The starting design is a helical minibinder of 87 residues, set against a YCII-related domain-containing protein from Actinomycetes. Its first helix lies along a helix of the target, with some support from its second.

Target sequence: MYVILIDYTSELEDIDSALDAHGIWLNENYAAGRFLASGRREPRTGGVILAANRPREEIEAAVAKDPFALRGLAKHAIVEFHPSRVADDSLAKLFGD

Starting binder: SSLEERRFRYAIKAAQYYASEIFRELGEGRESWEIAYDYYRELLSQFLTEEELEEMERIFEESESAEELLERMREFLARALEEFANR

On the binder's first helix, Arg7 touches the target's Ala31 and hydrogen bonds to its backbone, while Tyr10 rests against the target's Asn27, Tyr30 and Ala31. The binder's Tyr17 and Tyr18 cover the target's Ile24. The target's Glu28 takes a hydrogen bond from Tyr18 and meets Ala14 and, from the second helix, Leu43. All structures and effects on binding described here are computed, not measured.

## Position 17

Q: What does glutamine in place of Tyr17 do to the binder?

A: The modelled interface improves. Glutamine keeps the tyrosine's contact with the target's Ile24 and adds a hydrogen bond to Asn27, a natural pairing of amides that probably contributes to the gain. The binder's Ala14 now reaches Asn27 too. Tyr18 loses its hold on Ile24 and Glu28, and the binder's Tyr39 takes over at Glu28, lying against it and hydrogen bonding to it. Gln17 is carried forward.

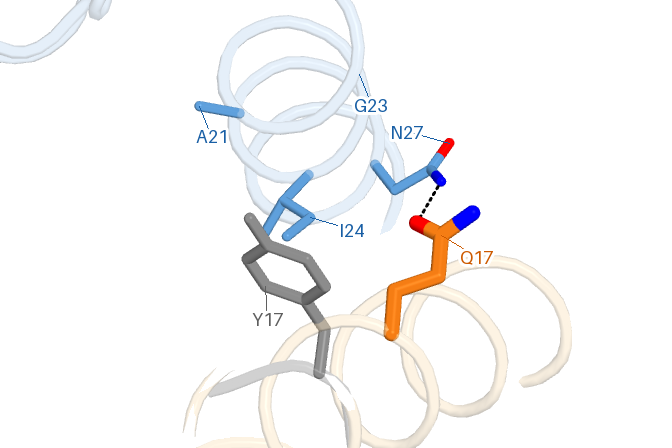
Glutamine in place of Tyr17, with the old side chain gray, the new one orange, and the target's Ala21, Gly23, Ile24 and Asn27 blue. Here and below, any dashes link polar atoms that lie close in one sampled model; only those that persist from model to model count as bonds in the text.

## Positions 7, 10 and 39

Q: How does the binder fare with methionine in place of Arg7, phenylalanine in place of Tyr10 and asparagine in place of Tyr39?

A: The modelled interface deteriorates sharply, leaving no reliable placement on the target. Methionine cannot make arginine's hydrogen bond to the target's Ala31, phenylalanine lacks Tyr10's hydroxyl, and asparagine may be too short for the target's Glu28. Any of these could matter, and none is kept.

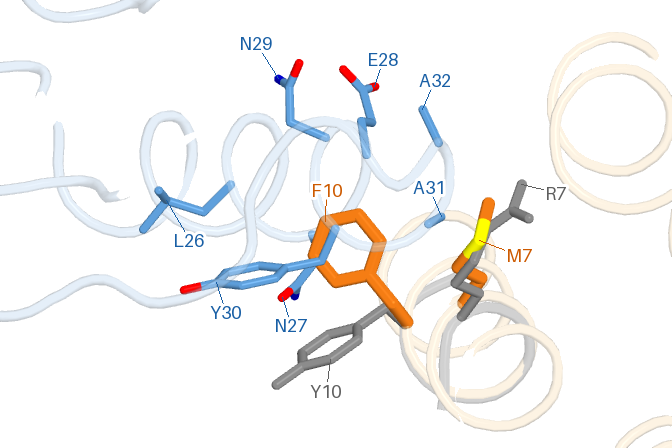
Methionine in place of Arg7 and phenylalanine in place of Tyr10, overlaid on the earlier design's pose near target residues Leu26 to Ala32.

## Position 18

Q: What about lysine in place of Tyr18, on the first helix?

A: This is expected to help. Both side chains only graze the target's Ile24, so the contacts do not explain the gain. Lys18 joins Gln17 in the best design so far.

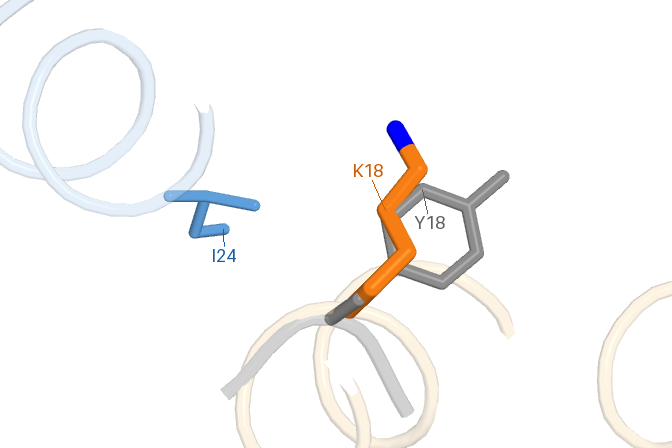
Lysine in place of Tyr18, beside the target's Ile24.

## Position 39

Q: What happens with phenylalanine in place of Tyr39, on the second helix?

A: It is expected to hurt badly. Only a hydroxyl is removed, but the hydrogen bond to the target's Glu28 goes with it, and the ring now hardly reaches that residue. The binder's Arg7 picks up the target's Gly33, which does not compensate. The glutamate seems to favor a polar partner, and Tyr39 stays.

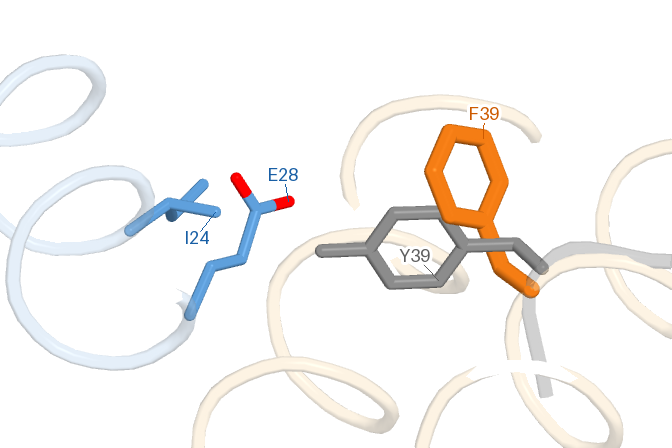
Phenylalanine in place of Tyr39, with the target's Ile24 and Glu28.

## Position 10

Q: How does asparagine in place of Tyr10 affect the design?

A: The modelled interface deteriorates severely, and the binder's position becomes uncertain. The tyrosine ring spans the target's Asn27, Tyr30 and Ala31, a patch that a short, polar side chain probably cannot cover. Tyr10 is retained.

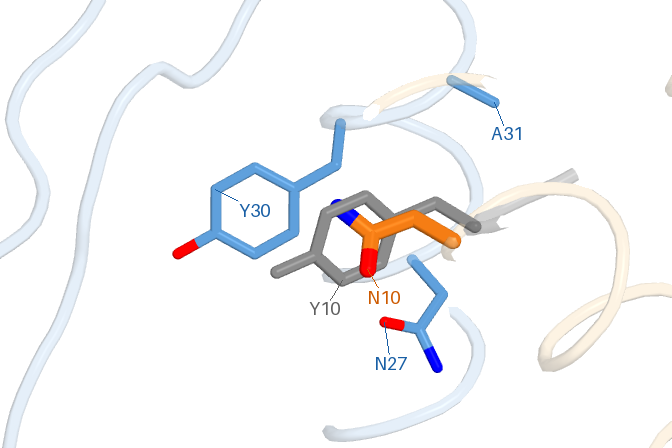
Asparagine in place of Tyr10, facing the target's Asn27, Tyr30 and Ala31.

## Positions 7, 13 and 39

Q: What comes of serine in place of Arg7, asparagine in place of Lys13 and lysine in place of Tyr39?

A: Together they are expected to hurt greatly, and no dependable complex emerges. Lys13 only brushes the target's Asn27, but Arg7 and Tyr39 supply hydrogen bonds to its Ala31 and Glu28. Lysine could in principle pair with that glutamate, though its own effect cannot be separated here. All three are dropped.

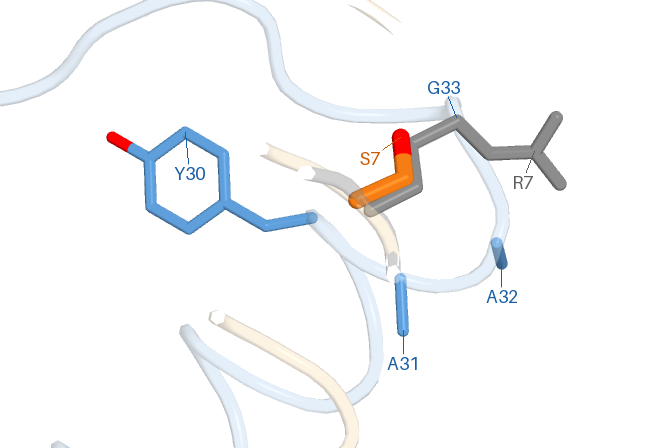
Serine in place of Arg7, near the target's Tyr30, Ala31, Ala32 and Gly33.

## Positions 21, 39 and 47

Q: And phenylalanine in place of Glu21, with isoleucine in place of both Tyr39 and Phe47?

A: The modelled interface deteriorates so far that the binder has no clear seat. Glu21 and Phe47 have only glancing contact with the target's Ile24 and Ala31, respectively. Isoleucine cannot hydrogen bond to the target's Glu28, which makes position 39 a plausible but unproven cause. The set is discarded.

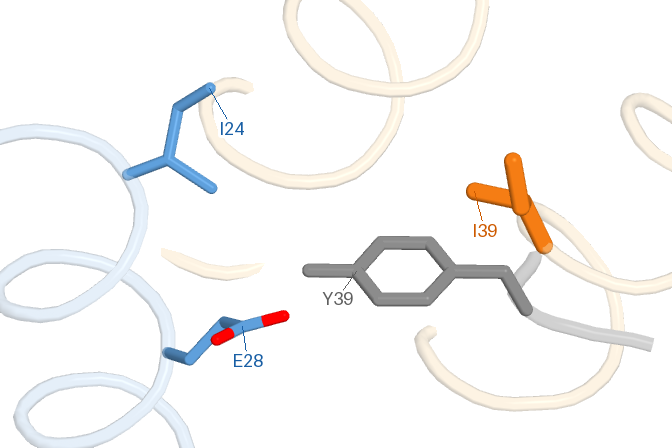
Isoleucine in place of Tyr39, with the target's Ile24 and Glu28.

## Position 7

Q: What is the effect of phenylalanine in place of Arg7?

A: A large deterioration of the modelled interface follows, with no trustworthy docking. Arginine both leans on the target's Ala31 and donates a hydrogen bond to its backbone, near the end of the target helix. A rigid ring with no donor presumably cannot do that job, so Arg7 remains.

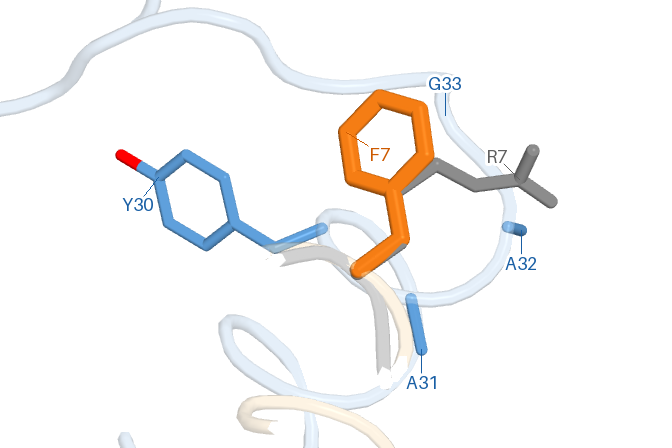
Phenylalanine in place of Arg7, near the target's Tyr30, Ala31, Ala32 and Gly33.

## Position 14

Q: Does valine in place of Ala14 change anything?

A: It is expected to hurt a great deal, and the binder no longer settles convincingly. Alanine's methyl group sits against the target's Asn27 and Glu28, where anything larger may hold the helices apart. Ala14 is kept.

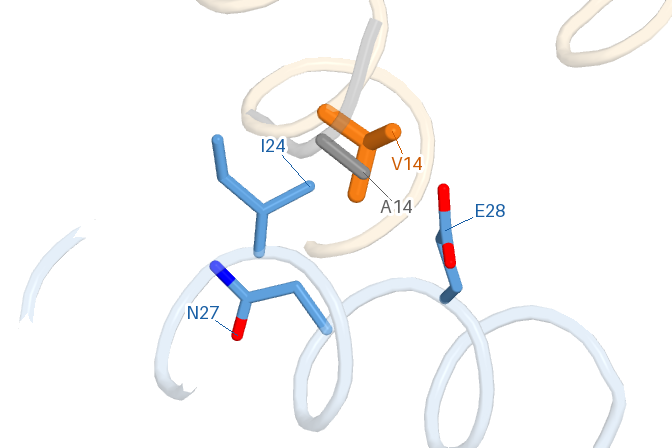
Valine in place of Ala14, opposite the target's Ile24, Asn27 and Glu28.

## Position 11

Q: How does glutamine in place of Ala11 turn out?

A: The modelled interface deteriorates drastically, and the arrangement of the complex is left in doubt. Ala11 scarcely meets the target's Ala31, so lost contact explains little. Glutamine may simply need more room than there is, and the alanine stays.

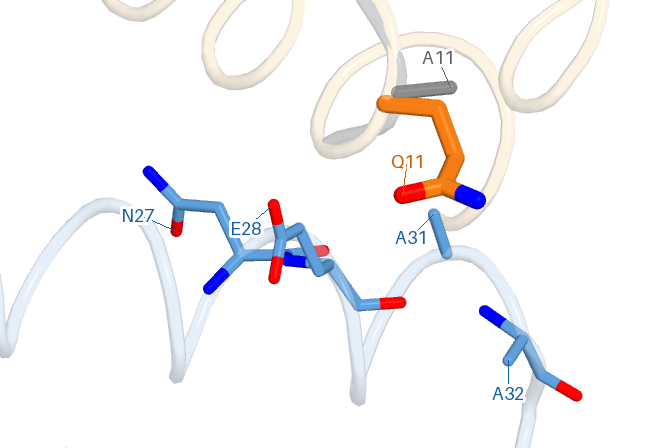
Glutamine in place of Ala11, superimposed on the earlier design's pose by the target's Asn27, Glu28, Ala31 and Ala32.

## Positions 10, 17 and 47

Q: What follows from isoleucine in place of Tyr10, leucine in place of Gln17 and methionine in place of Phe47?

A: The combination is expected to hurt severely, yielding no credible binding position. It removes the ring lying over the target's Asn27, Tyr30 and Ala31, along with the amide bonded to Asn27, and alters a faint contact with Ala31. The blame cannot be divided, and none is carried forward.

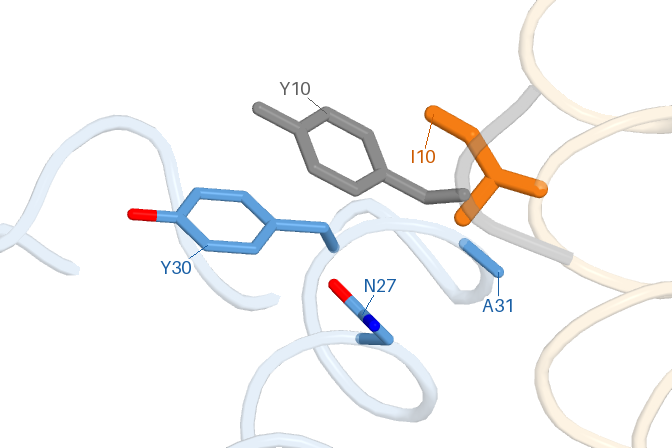
Isoleucine in place of Tyr10, facing the target's Asn27, Tyr30 and Ala31.

## Position 3

Q: What does isoleucine in place of Leu3, near the binder's N-terminus, do?

A: The modelled interface holds about steady. Leucine rests on the target's Leu94 and isoleucine only skims it, suggesting that this contact carries little weight. The best design so far keeps Leu3.

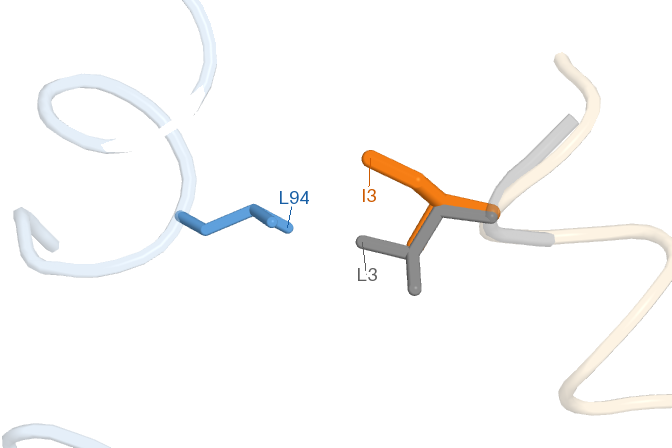
Isoleucine in place of Leu3, beside the target's Leu94.

## Position 16

Q: What about leucine in place of Gln16?

A: The modelled interface improves. Neither residue makes lasting contact with the target, although the binder's Lys18 now settles against the target's Ile24. The effect seems indirect, perhaps because leucine favors a helix. Leu16 is carried forward.

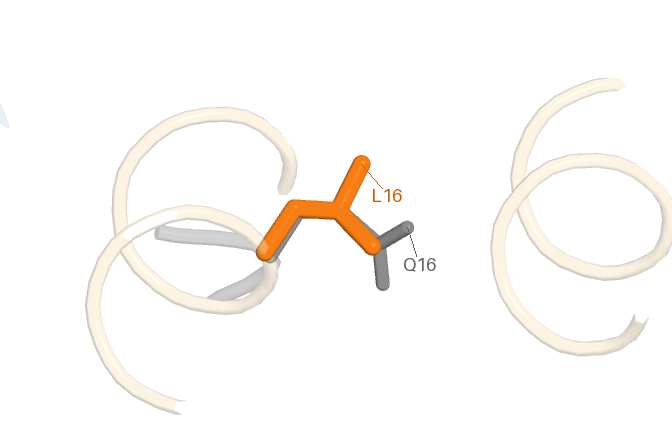
Leucine in place of Gln16, with no target residue close enough to draw.

## Positions 3, 21 and 40

Q: How does the design respond to phenylalanine in place of Leu3, methionine in place of Glu21 and alanine in place of Tyr40?

A: The three together are expected to help. Phe3 reaches the target's Leu94, which Leu3 no longer steadily touches in the best design so far. Met21 lies across the target's Asp20, Ala21 and Ile24, where glutamate made only faint contact, and the binder's Arg24 gains a salt bridge to Asp20. Removing a negative charge near that aspartate may be useful. Position 40 has no persistent target contact before or after. No single substitution can be credited, and all are kept.

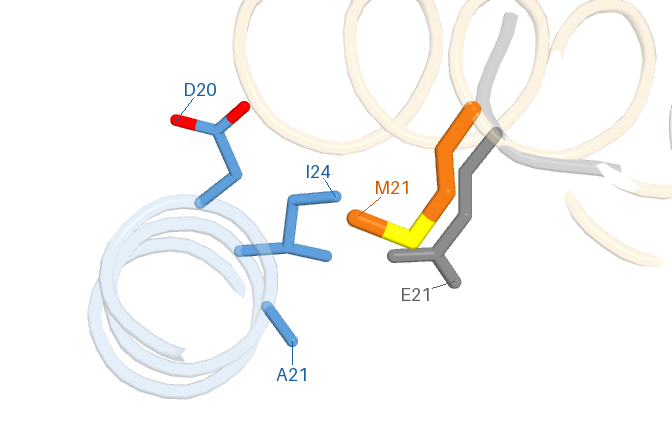
Methionine in place of Glu21, with the target's Asp20, Ala21 and Ile24.

## Position 14 again

Q: What happens with leucine in place of Ala14?

A: The modelled interface deteriorates heavily. Leucine meets the target's Glu28 instead of Asn27. The binder's Tyr10 also loses Asn27, and Gln17 and Lys18 lose their packing on Ile24. Toward the N-terminus, Phe3 and Arg7 gain the target's Gly33, and Phe3 its Leu36, as though the added bulk tilts the helix. As with valine, crowding is the likely cause, and Ala14 stays.

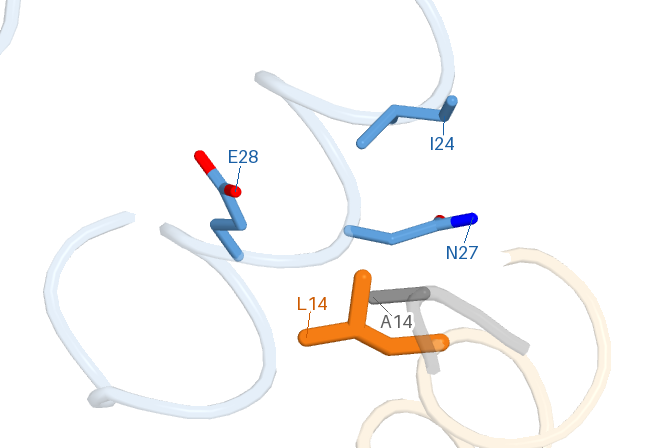
Leucine in place of Ala14, opposite the target's Ile24, Asn27 and Glu28.

## Position 39 again

Q: How does alanine in place of Tyr39 fare?

A: It is expected to hurt. Alanine cannot reach the target's Glu28, and the salt bridge from the binder's Arg24 to the target's Asp20 also disappears. The binder's Ala14 and Leu43 close in on Glu28, and Lys18 forms a salt bridge with it. That may be why the setback is milder than with phenylalanine, though the two are made in different backgrounds. Tyr39 is kept.

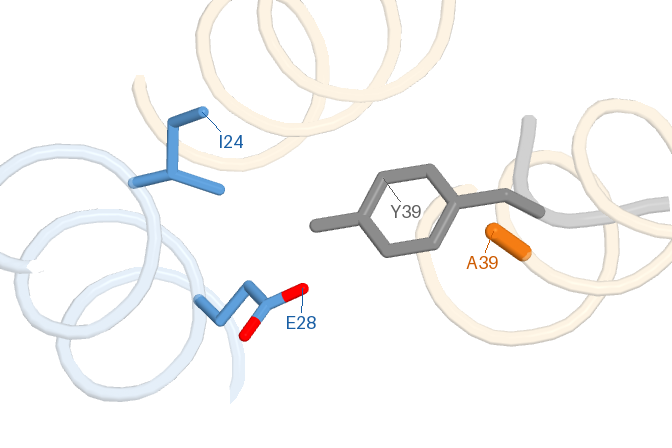
Alanine in place of Tyr39, with the target's Ile24 and Glu28.

## What this target wants

The best design overall carries Phe3, Leu16, Gln17, Lys18, Met21 and Ala40. Its modelled interface is much improved over the start and is predicted with confidence.

Final binder: SSFEERRFRYAIKAALQKASMIFRELGEGRESWEIAYDYARELLSQFLTEEELEEMERIFEESESAEELLERMREFLARALEEFANR

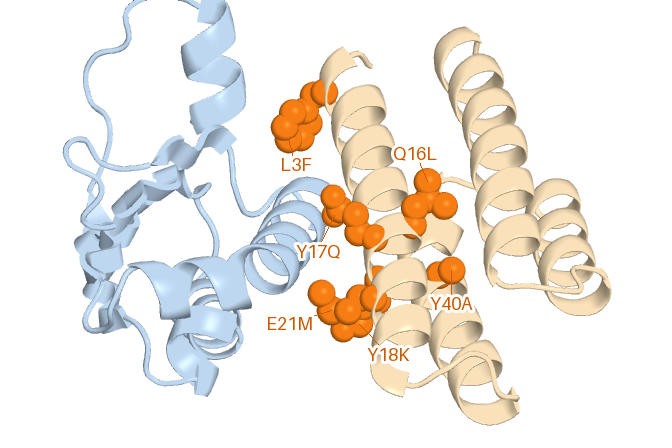
The whole final complex, with the target pale blue, the binder pale orange and the side chains that differ from the start as orange spheres.

The predictions favor a binder helix lying close along the target from Asp20 to Ala31. They call for a long hydrogen bond donor at binder position 7 for the backbone of the target's Ala31, and a broad ring at 10 over its Asn27, Tyr30 and Ala31. Glutamine at 17 suits the target's Asn27, while tyrosine at 39 gives its Glu28 both a ring and a hydroxyl.

Around this core, the models favor leucine at 16 and lysine at 18. Phe3 against the target's Leu94, Met21 over its Asp20, Ala21 and Ile24, and Ala40 are supported only as a group, which also brings the binder's Arg24 to Asp20. The predictions argue against enlarging the binder's Ala11 or Ala14, shrinking Tyr10, or giving up the hydrogen bonds of Arg7 and Tyr39.